User: What surface does this 86-residue minibinder cover on its target, the transcription regulator PadR N-terminal domain-containing protein?

Target: MLHNEPEHPESLEKNQAKQPNSMPKNFLVPFLLLCLKDWSLHGYKLIQMLMDIGFSSVDQGNVYRTLRKLEKENLISSTWDTSEGGPAKRIYSLTEYGEQYLTTCATYFEHYQNMLRTFFTLYTNAFFPFSTSPEKDEKDSSSSPGGTAE

Starting binder: DSREQINQASDLGGIASVALEEGDEKEAEETLQNLKELLKIMQKESNGKFKDQLPEIGKHFPPEKKELFEILKDIVEELNKEDEQQ

In silico complex, binder last:
Amino acid sequence: MLHNEPEHPESLEKNQAKQPNSMPKNFLVPFLLLCLKDWSLHGYKLIQMLMDIGFSSVDQGNVYRTLRKLEKENLISSTWDTSEGGPAKRIYSLTEYGEQYLTTCATYFEHYQNMLRTFFTLYTNAFFPFSTSPEKDEKDSSSSPGGTAE
Amino acid sequence: DSREQINQASDLGGIASVALEEGDEKEAEETLQNLKELLKIMQKESNGKFKDQLPEIGKHFPPEKKELFEILKDIVEELNKEDEQQ
């Protein structure tokens, strides 16, 4: 029963010469949903938050296309908000299904983070074996030798 | 100078542009109507000097959406004609 089916080594081979220079675009959806976790926001604010997070070049048209797709998929919803008395603003909110999707993404990211941690531990041991064992759980109770005299 | 109004105009412009791209005429019409109302308010608050601000507003639209900028110019021209007739 042991096994894994990673689907595709070929796409990895085709991308081997490429160096990442920014946060991958495949993170756009999870970060958009995360921005909406606690707030209903209009699209300009979402774009600003993506840039603050580290998307160094945000294609604003792509963000609006993505928002329409997410709404068609019922991961977000939107409405015209007239509560401030001026012209209507388009406000986006996370749906219940979108929140479930976000939670699943976070689970996959946590698993990936653990795999990365394991990889770098093994990599470091293979190349720098003398530098991988700082002991931090030792009791350095140099402050008091304890009074068991007597 | 109202940076919040410029940001809102850019937002409505982005929504309308994608709706037009995808043939969603209802969404595009609703969004452009709200954009027209915003531009009317901005023109009134600028004492008729809003035309001078069009190039600055255009900087906030994606470069690949120049069609949207032309739509904005047409809306402003239409608003100016309404003012001249009244």
């Amino acid at each position: 029963m042991l096994h894994n089916e990673p689907e595709h080594p070929e796409s990895l081979e085709k991308n081997q010469a490429k160096q990442p220079n920014s946060m991958p675009k495949n993170f756009l959806v999870p970060f958009l949903l995360l921005c909406l976790k606690d707030w209903s926001l209009h699209g300009y604010k979402l774009i600003q938050m993506l840039m603050d997070i580290g998307f160094s070049s945000v294609d604003q048209g792509n963000v609006y296309r993505t928002l329409r797709k997410l709404e068609k998929e019922n991961l977000i919803s939107s409405t015209w908000d007239t509560s401030e008395g001026g012209p209507a603003k388009r406000i986006y909110s996370l749906t219940e299904y979108g929140e479930q999707y976000l939670t699943t993404c976070a689970t996959y990211f946590e698993h990936y983070q653990n795999m990365l941690r394991t990889f770098f531990t093994l990599y470091t041991n293979a190349f720098f074996p003398f530098s991988t064992s700082p002991e931090k759980d030792e009791k350095d109770s140099s402050s008091s030798p304890g009074g068991t005299a007597e | 100078d109202s940076r919040e109004q410029i940001n809102q105009a850019s937002d409505l412009g982005g929504i309308a542009s994608v709706a037009l791209e995808e043939g969603d005429e209802k969404e595009a019409e609703e969004t452009l109507q709200n954009l027209k109302e915003l531009l009317k308010i901005m023109q009134k608050e600028s004492n008729g000097k809003f035309k001078d601000q069009l190039p600055e507003i255009g900087k906030h639209f994606p470069p690949e959406k120049k069609e949207l900028f032309e739509i904005l110019k047409d809306i402003v021209e239409e608003l100016n004609k309404e003012d001249e007739q009244q």

Model: It covers the target's aromatic Y44, Y64 and W80, a loop at P87, and the basic R65, R68, K72 and R90, using mainly its first two helices. All structures and binding effects here are computed, not measured. Each design is compared with the reference, the best so far, initially the starting binder.

User: Is V18A/A19G/E27Q harmful or helpful to the complex?

Model: Very harmful, by prediction, with no reliable binding arrangement left. In the reference, binder V18 rests against target Y64, R65 and R68, and binder E27 pairs with target R90. Lost packing, lost charge and a helix-loosening glycine could all contribute.

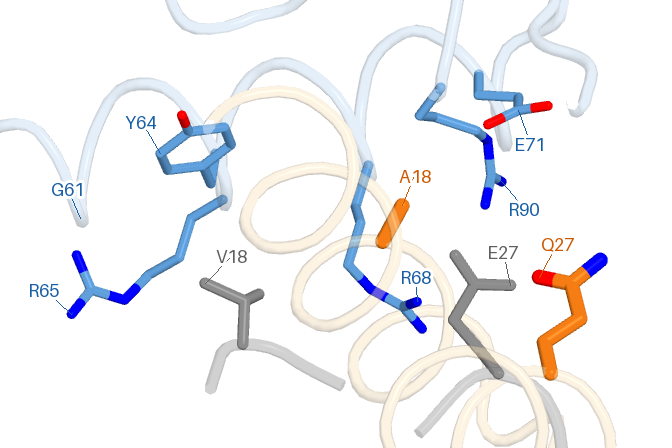
V18A and E27Q are overlaid on the reference pose near target Y64, R65, R68 and R90, with old side chains gray, new ones orange and target residues blue. Dashes in these pictures mark polar contacts in a single prediction; the text goes by what most predictions agree on, which may be fewer bonds.

User: Should S10M/L39D/P62G keep, gain or lose binding?

Model: It is expected to lose some, although binder N34 gains a hydrogen bond to target A88's backbone. None of the mutated positions makes substantial target contact, so the cost may lie in the binder's own fold.

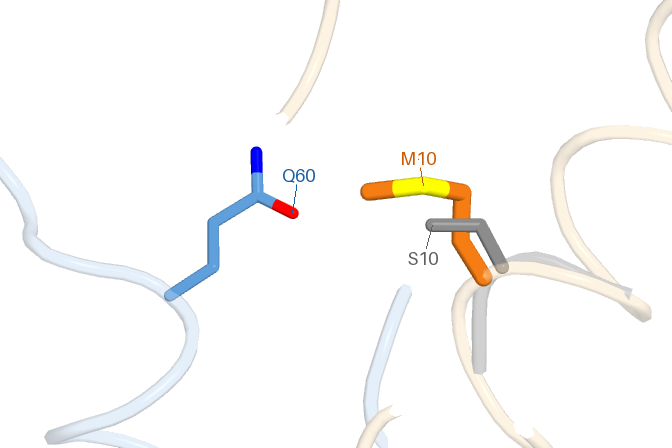
S10M appears beside target Q60.

User: Verdict on I15T/K65M?

Model: Strongly detrimental in the model, which finds no convincing complex. Binder I15 originally sits against target Y64 and R90, where a smaller, polar threonine may fit poorly. Removing the binder's K65 charge near target R65 should ease repulsion, but its effect cannot be separated.

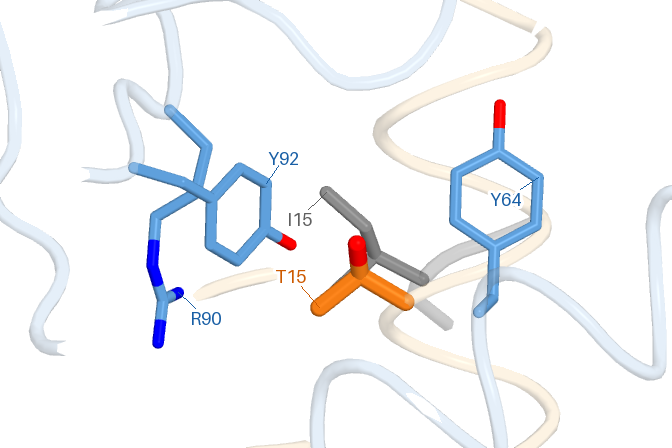
I15T appears with target Y64, R90 and Y92.

User: Is V18Q/E21Q/T31I a stronger or weaker binder than the reference?

Model: Far weaker, as predicted, and its placement is uncertain. Glutamine makes the binder's packing position 18 polar and removes the E21 charge that pairs with target R65. The third mutation alters a contact with target W80, so no single cause is established.

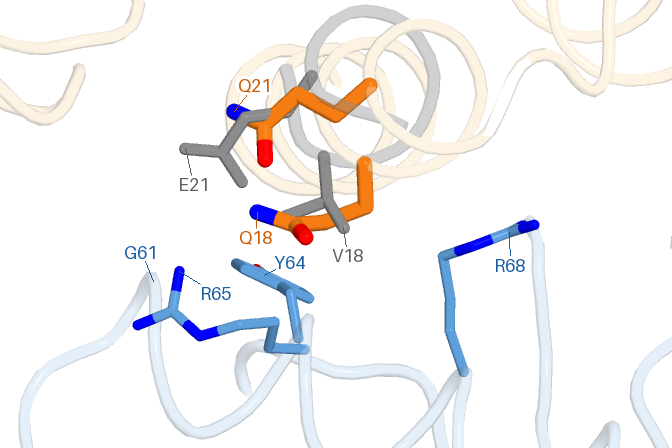
V18Q and E21Q appear with target Y64, R65 and R68.

User: Does G14W/T31L impair binding?

Model: No, predicted binding is intact. Where glycine only grazes target Y64, binder W14 lies against target Q60, G61 and Y64 and hydrogen-bonds to Q60. Binder L31 still meets target W80. The added contact brings no clear gain, so the reference stays.

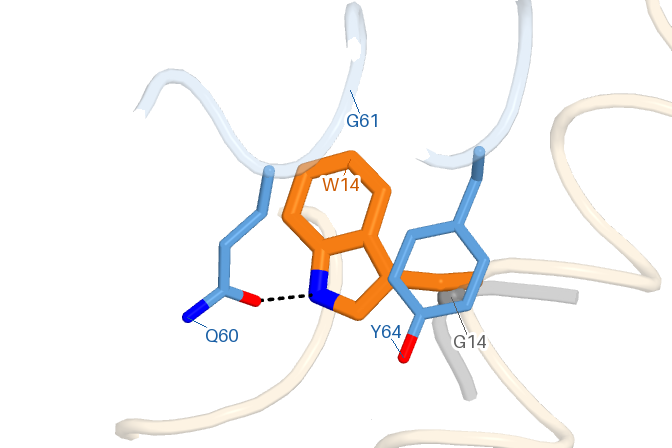
G14W appears with target Q60, G61 and Y64.

User: After E4W/E22Q, does the binder attach better?

Model: No, about as before in the model. Binder position 22 trades salt bridges with target R68 and K72 for hydrogen bonds, suggesting a neutral polar group can serve. Binder position 4 stays peripheral.

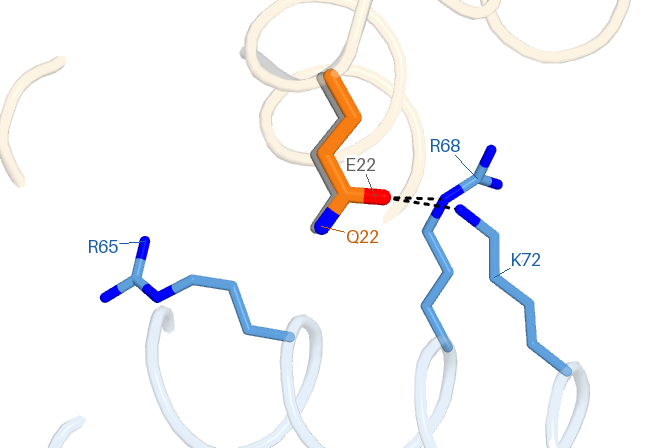
E22Q appears with target R65, R68 and K72.

User: Is E21D/H60N harmful or helpful?

Model: Neither; the prediction is roughly neutral. The binder's shorter D21 loses the salt bridge to target R65, which suggests that pair is dispensable. Binder position 60 only brushes target Q60 either way.

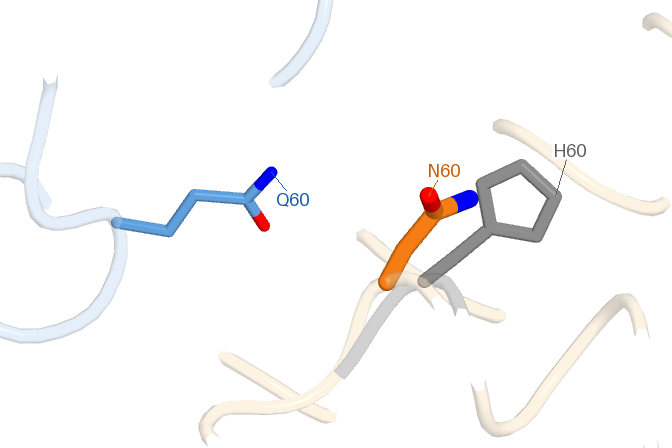
Binder H60N appears beside target Q60.

User: Is N7L/I15E/T31V expected to keep, gain or lose binding?

Model: It is expected to lose a great deal. Binder L7 gives up asparagine's hydrogen bond and packing with target Y44, while binder V31 retains target W80. Binder E15 gains a salt bridge to target R90, but burying a charge beside target Y64 may cost more than that returns.

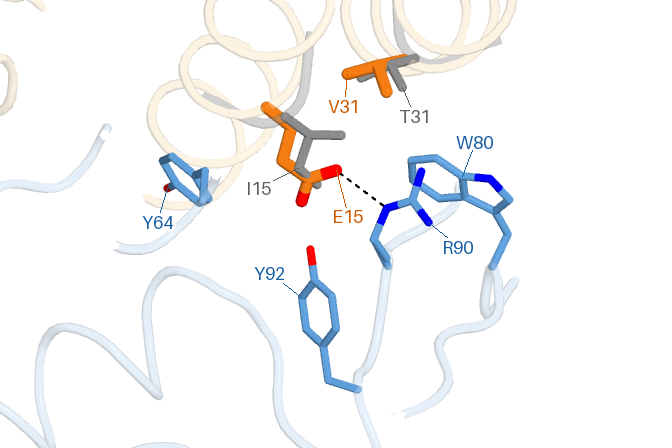
I15E and T31V appear with target Y64, W80 and R90.

User: Verdict on E4L/E22W/E27D?

Model: Severely detrimental by prediction, with no dependable pose. Bulky tryptophan replaces the acid facing target R68 and K72, and the acid reaching target R90 is shortened. Either could spoil the match to this basic patch.

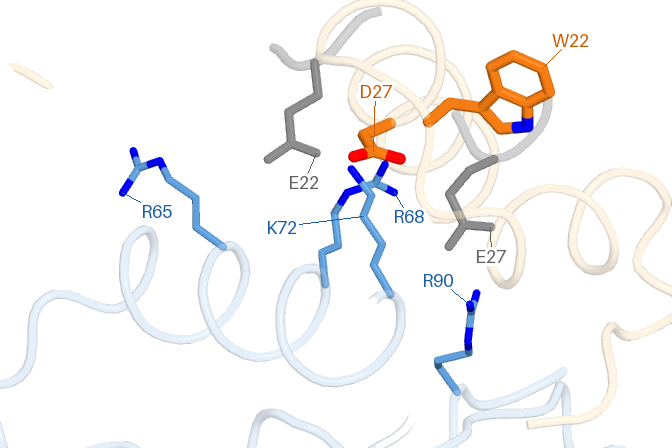
E22W and E27D are overlaid on the reference pose near target R68, K72 and R90.

User: Is Q8K/A19I/E64Q stronger or weaker than the reference?

Model: Much weaker in the model, which cannot place it reliably. Binder Q8 lies against target K89, so lysine there may be repelled. Isoleucine might also crowd binder position 19, near target R68.

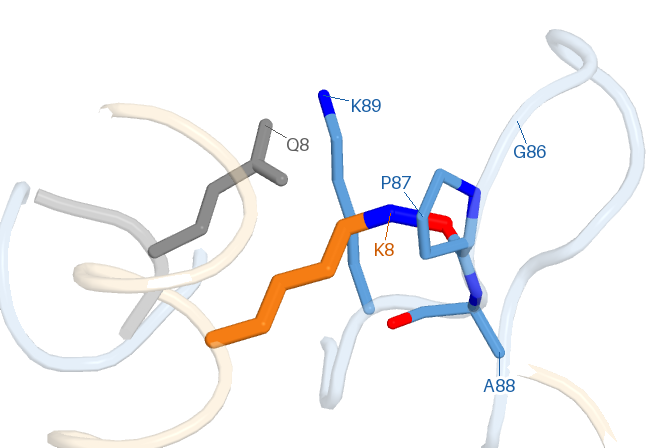
Q8K appears with target P87, A88 and K89.

User: Does Q8L/D11A/E30W impair binding?

Model: Yes, predicted binding is badly impaired, and no trustworthy complex emerges. Binder D11 hydrogen-bonds to target Y64 and the backbone of target G43 and Y44. Alanine cannot, a plausible cause, though two other mutations accompany it.

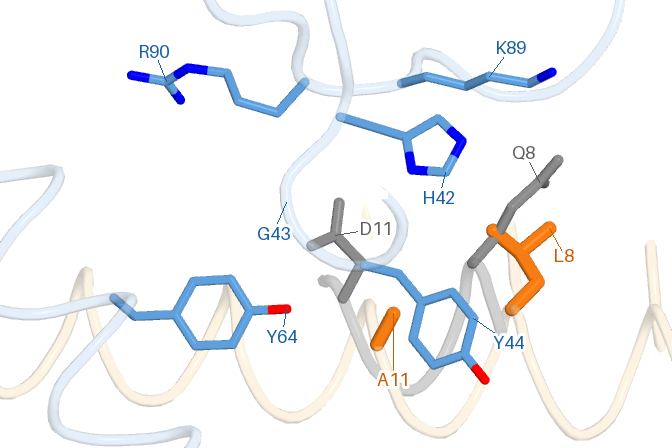
D11A and Q8L are overlaid on the reference pose near target G43, Y44, Y64 and K89.

User: Does D11E/E22R/P62K attach better?

Model: No, it is predicted to attach far less well, without a settled pose. Binder E11 may be too long for aspartate's hydrogen bonds, while binder R22 would bring positive charge toward target R68 and K72.

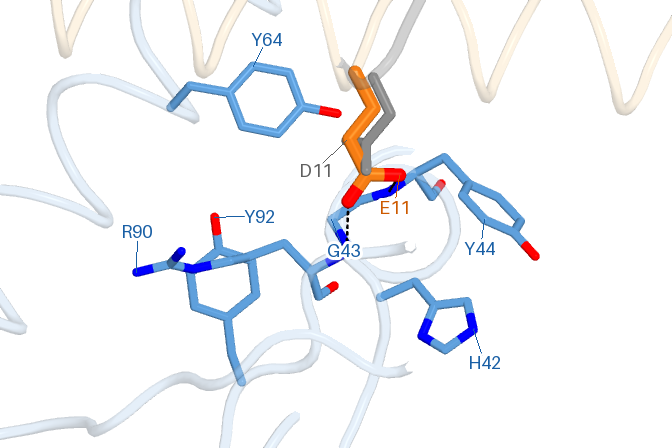
D11E appears with target G43, Y44 and Y64.

User: Is Q43L/E64D harmful or helpful?

Model: Neither, as modelled. Shortening the binder's loop residue E64 draws its charge away from target D59 without evident benefit. Binder position 43 has no lasting target contact.

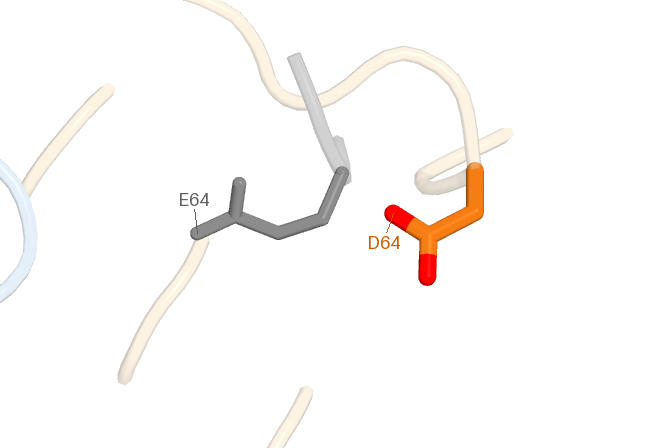
E64D is shown with the old binder laid onto the new pose.

User: Should I15G/N34H keep, gain or lose binding?

Model: It is predicted to lose binding. Glycine strips away the binder's packing against target Y64 and R90 and may loosen helix 1. That apparently outweighs the added contacts, including binder H34 reaching target A88 as well as W80.

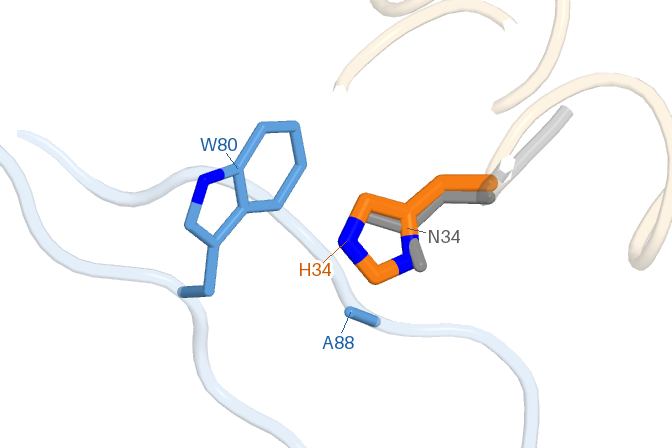
N34H appears with target W80 and A88.

User: Verdict on G14H/Q33R/E64D?

Model: Beneficial by prediction, so this design becomes the reference. Binder H14 hydrogen-bonds to target Q60 and leans on target Y64, which glycine hardly reaches, and binder E30 now meets target W80. Binder R33 and D64 make no consistent target contact. Histidine may contribute, but it is not isolated, and tryptophan makes similar contacts in a neutral design.

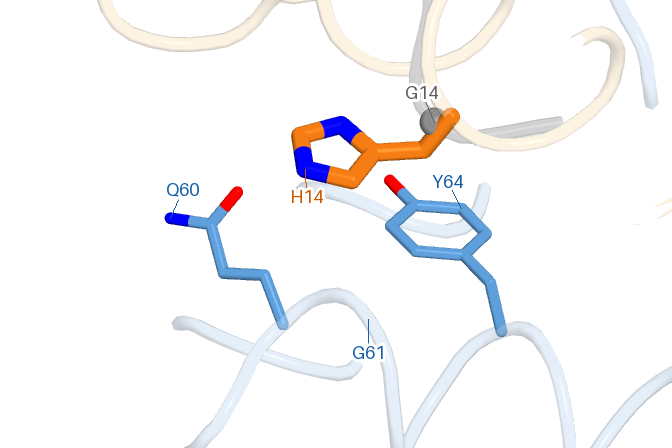
G14H appears with target Q60, G61 and Y64.

User: Is L12N/V18W/E37Y stronger or weaker than this new reference?

Model: Far weaker, as computed, with no credible docking. Asparagine replaces the binder's nonpolar contact with target W80, and tryptophan may overfill valine's space among target Y64, R65 and R68.

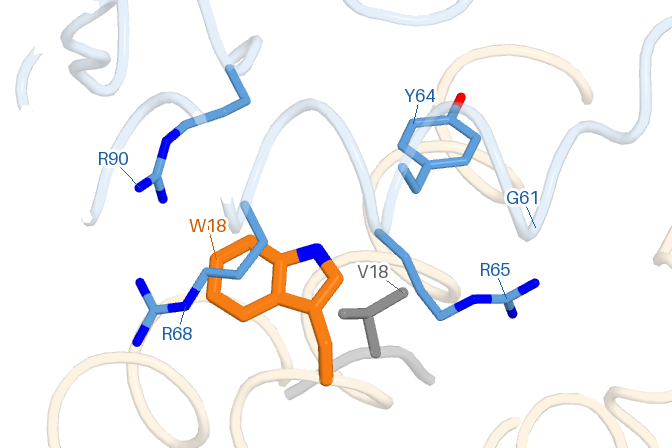
V18W appears with target Y64, R65 and R68.

User: Does H14F/L38I/H60Y impair binding?

Model: No, modelled binding holds level, and the reference stays. Binder F14 loses the hydrogen bond but covers target Q60, G61 and Y64, suggesting that bond is optional. Binder I38 still meets target P87, while binder position 60 loses only a marginal contact.

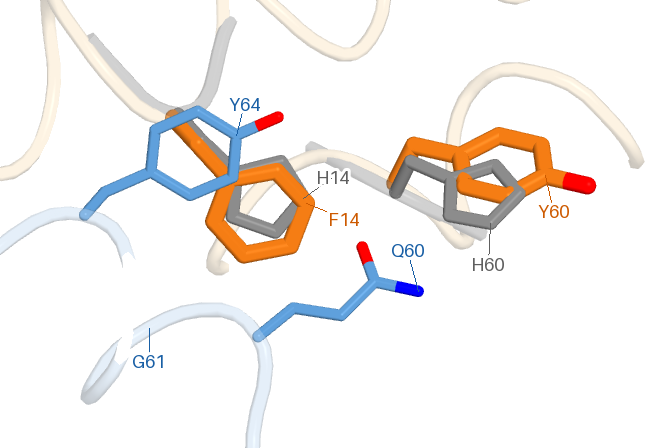
H14F and H60Y appear with target Q60, G61 and Y64.

User: After I41V/N80V, does the binder attach better?

Model: Yes, it is predicted to, and both mutations are kept. Binder V41 touches target P87 as isoleucine does, and binder position 80, in helix 4, is outside the interface. The contacts do not explain the gain.

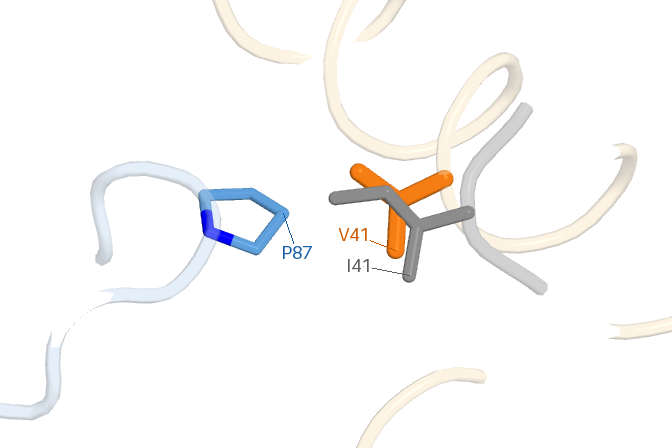
I41V appears beside target P87.

User: Which design is best overall?

Model: The one carrying G14H/Q33R/I41V/E64D/N80V, predicted to bind far better than the start, with a confidently modelled interface.

Final binder: DSREQINQASDLGHIASVALEEGDEKEAEETLRNLKELLKVMQKESNGKFKDQLPEIGKHFPPDKKELFEILKDIVEELVKEDEQQ

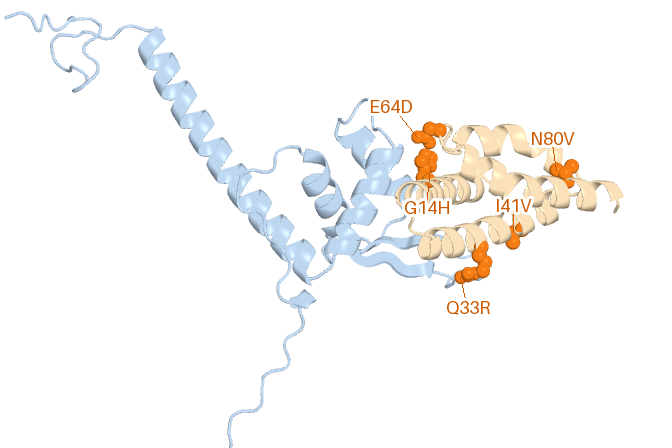
The final complex shows the target in pale blue, the binder in pale orange and mutated side chains as orange spheres.

User: What does this target want from a binder?

Model: The predictions favor a first helix with aspartate at 11 for target G43 and Y64, and nonpolar isoleucine at 15 and valine at 18 around target Y64. Binder position 14 accepts rings, with histidine in the best design. Binder N7 and Q8 cover target Y44, H42 and K89; binder L12, E30, T31 and N34 surround target W80; and aliphatic side chains at binder 38 and 41 meet target P87.

Binder acids at 22, 24 and 27 complement target R68 and R90, although glutamine is tolerated at 22 and the salt bridge from 21 seems optional.

The predictions disfavor designs that replace D11, shrink or add polarity at 15 or 18, put tryptophan at 18 or 22, or place positive charge at 8 or 22. Because the mutations come in groups, each of these preferences remains an inference.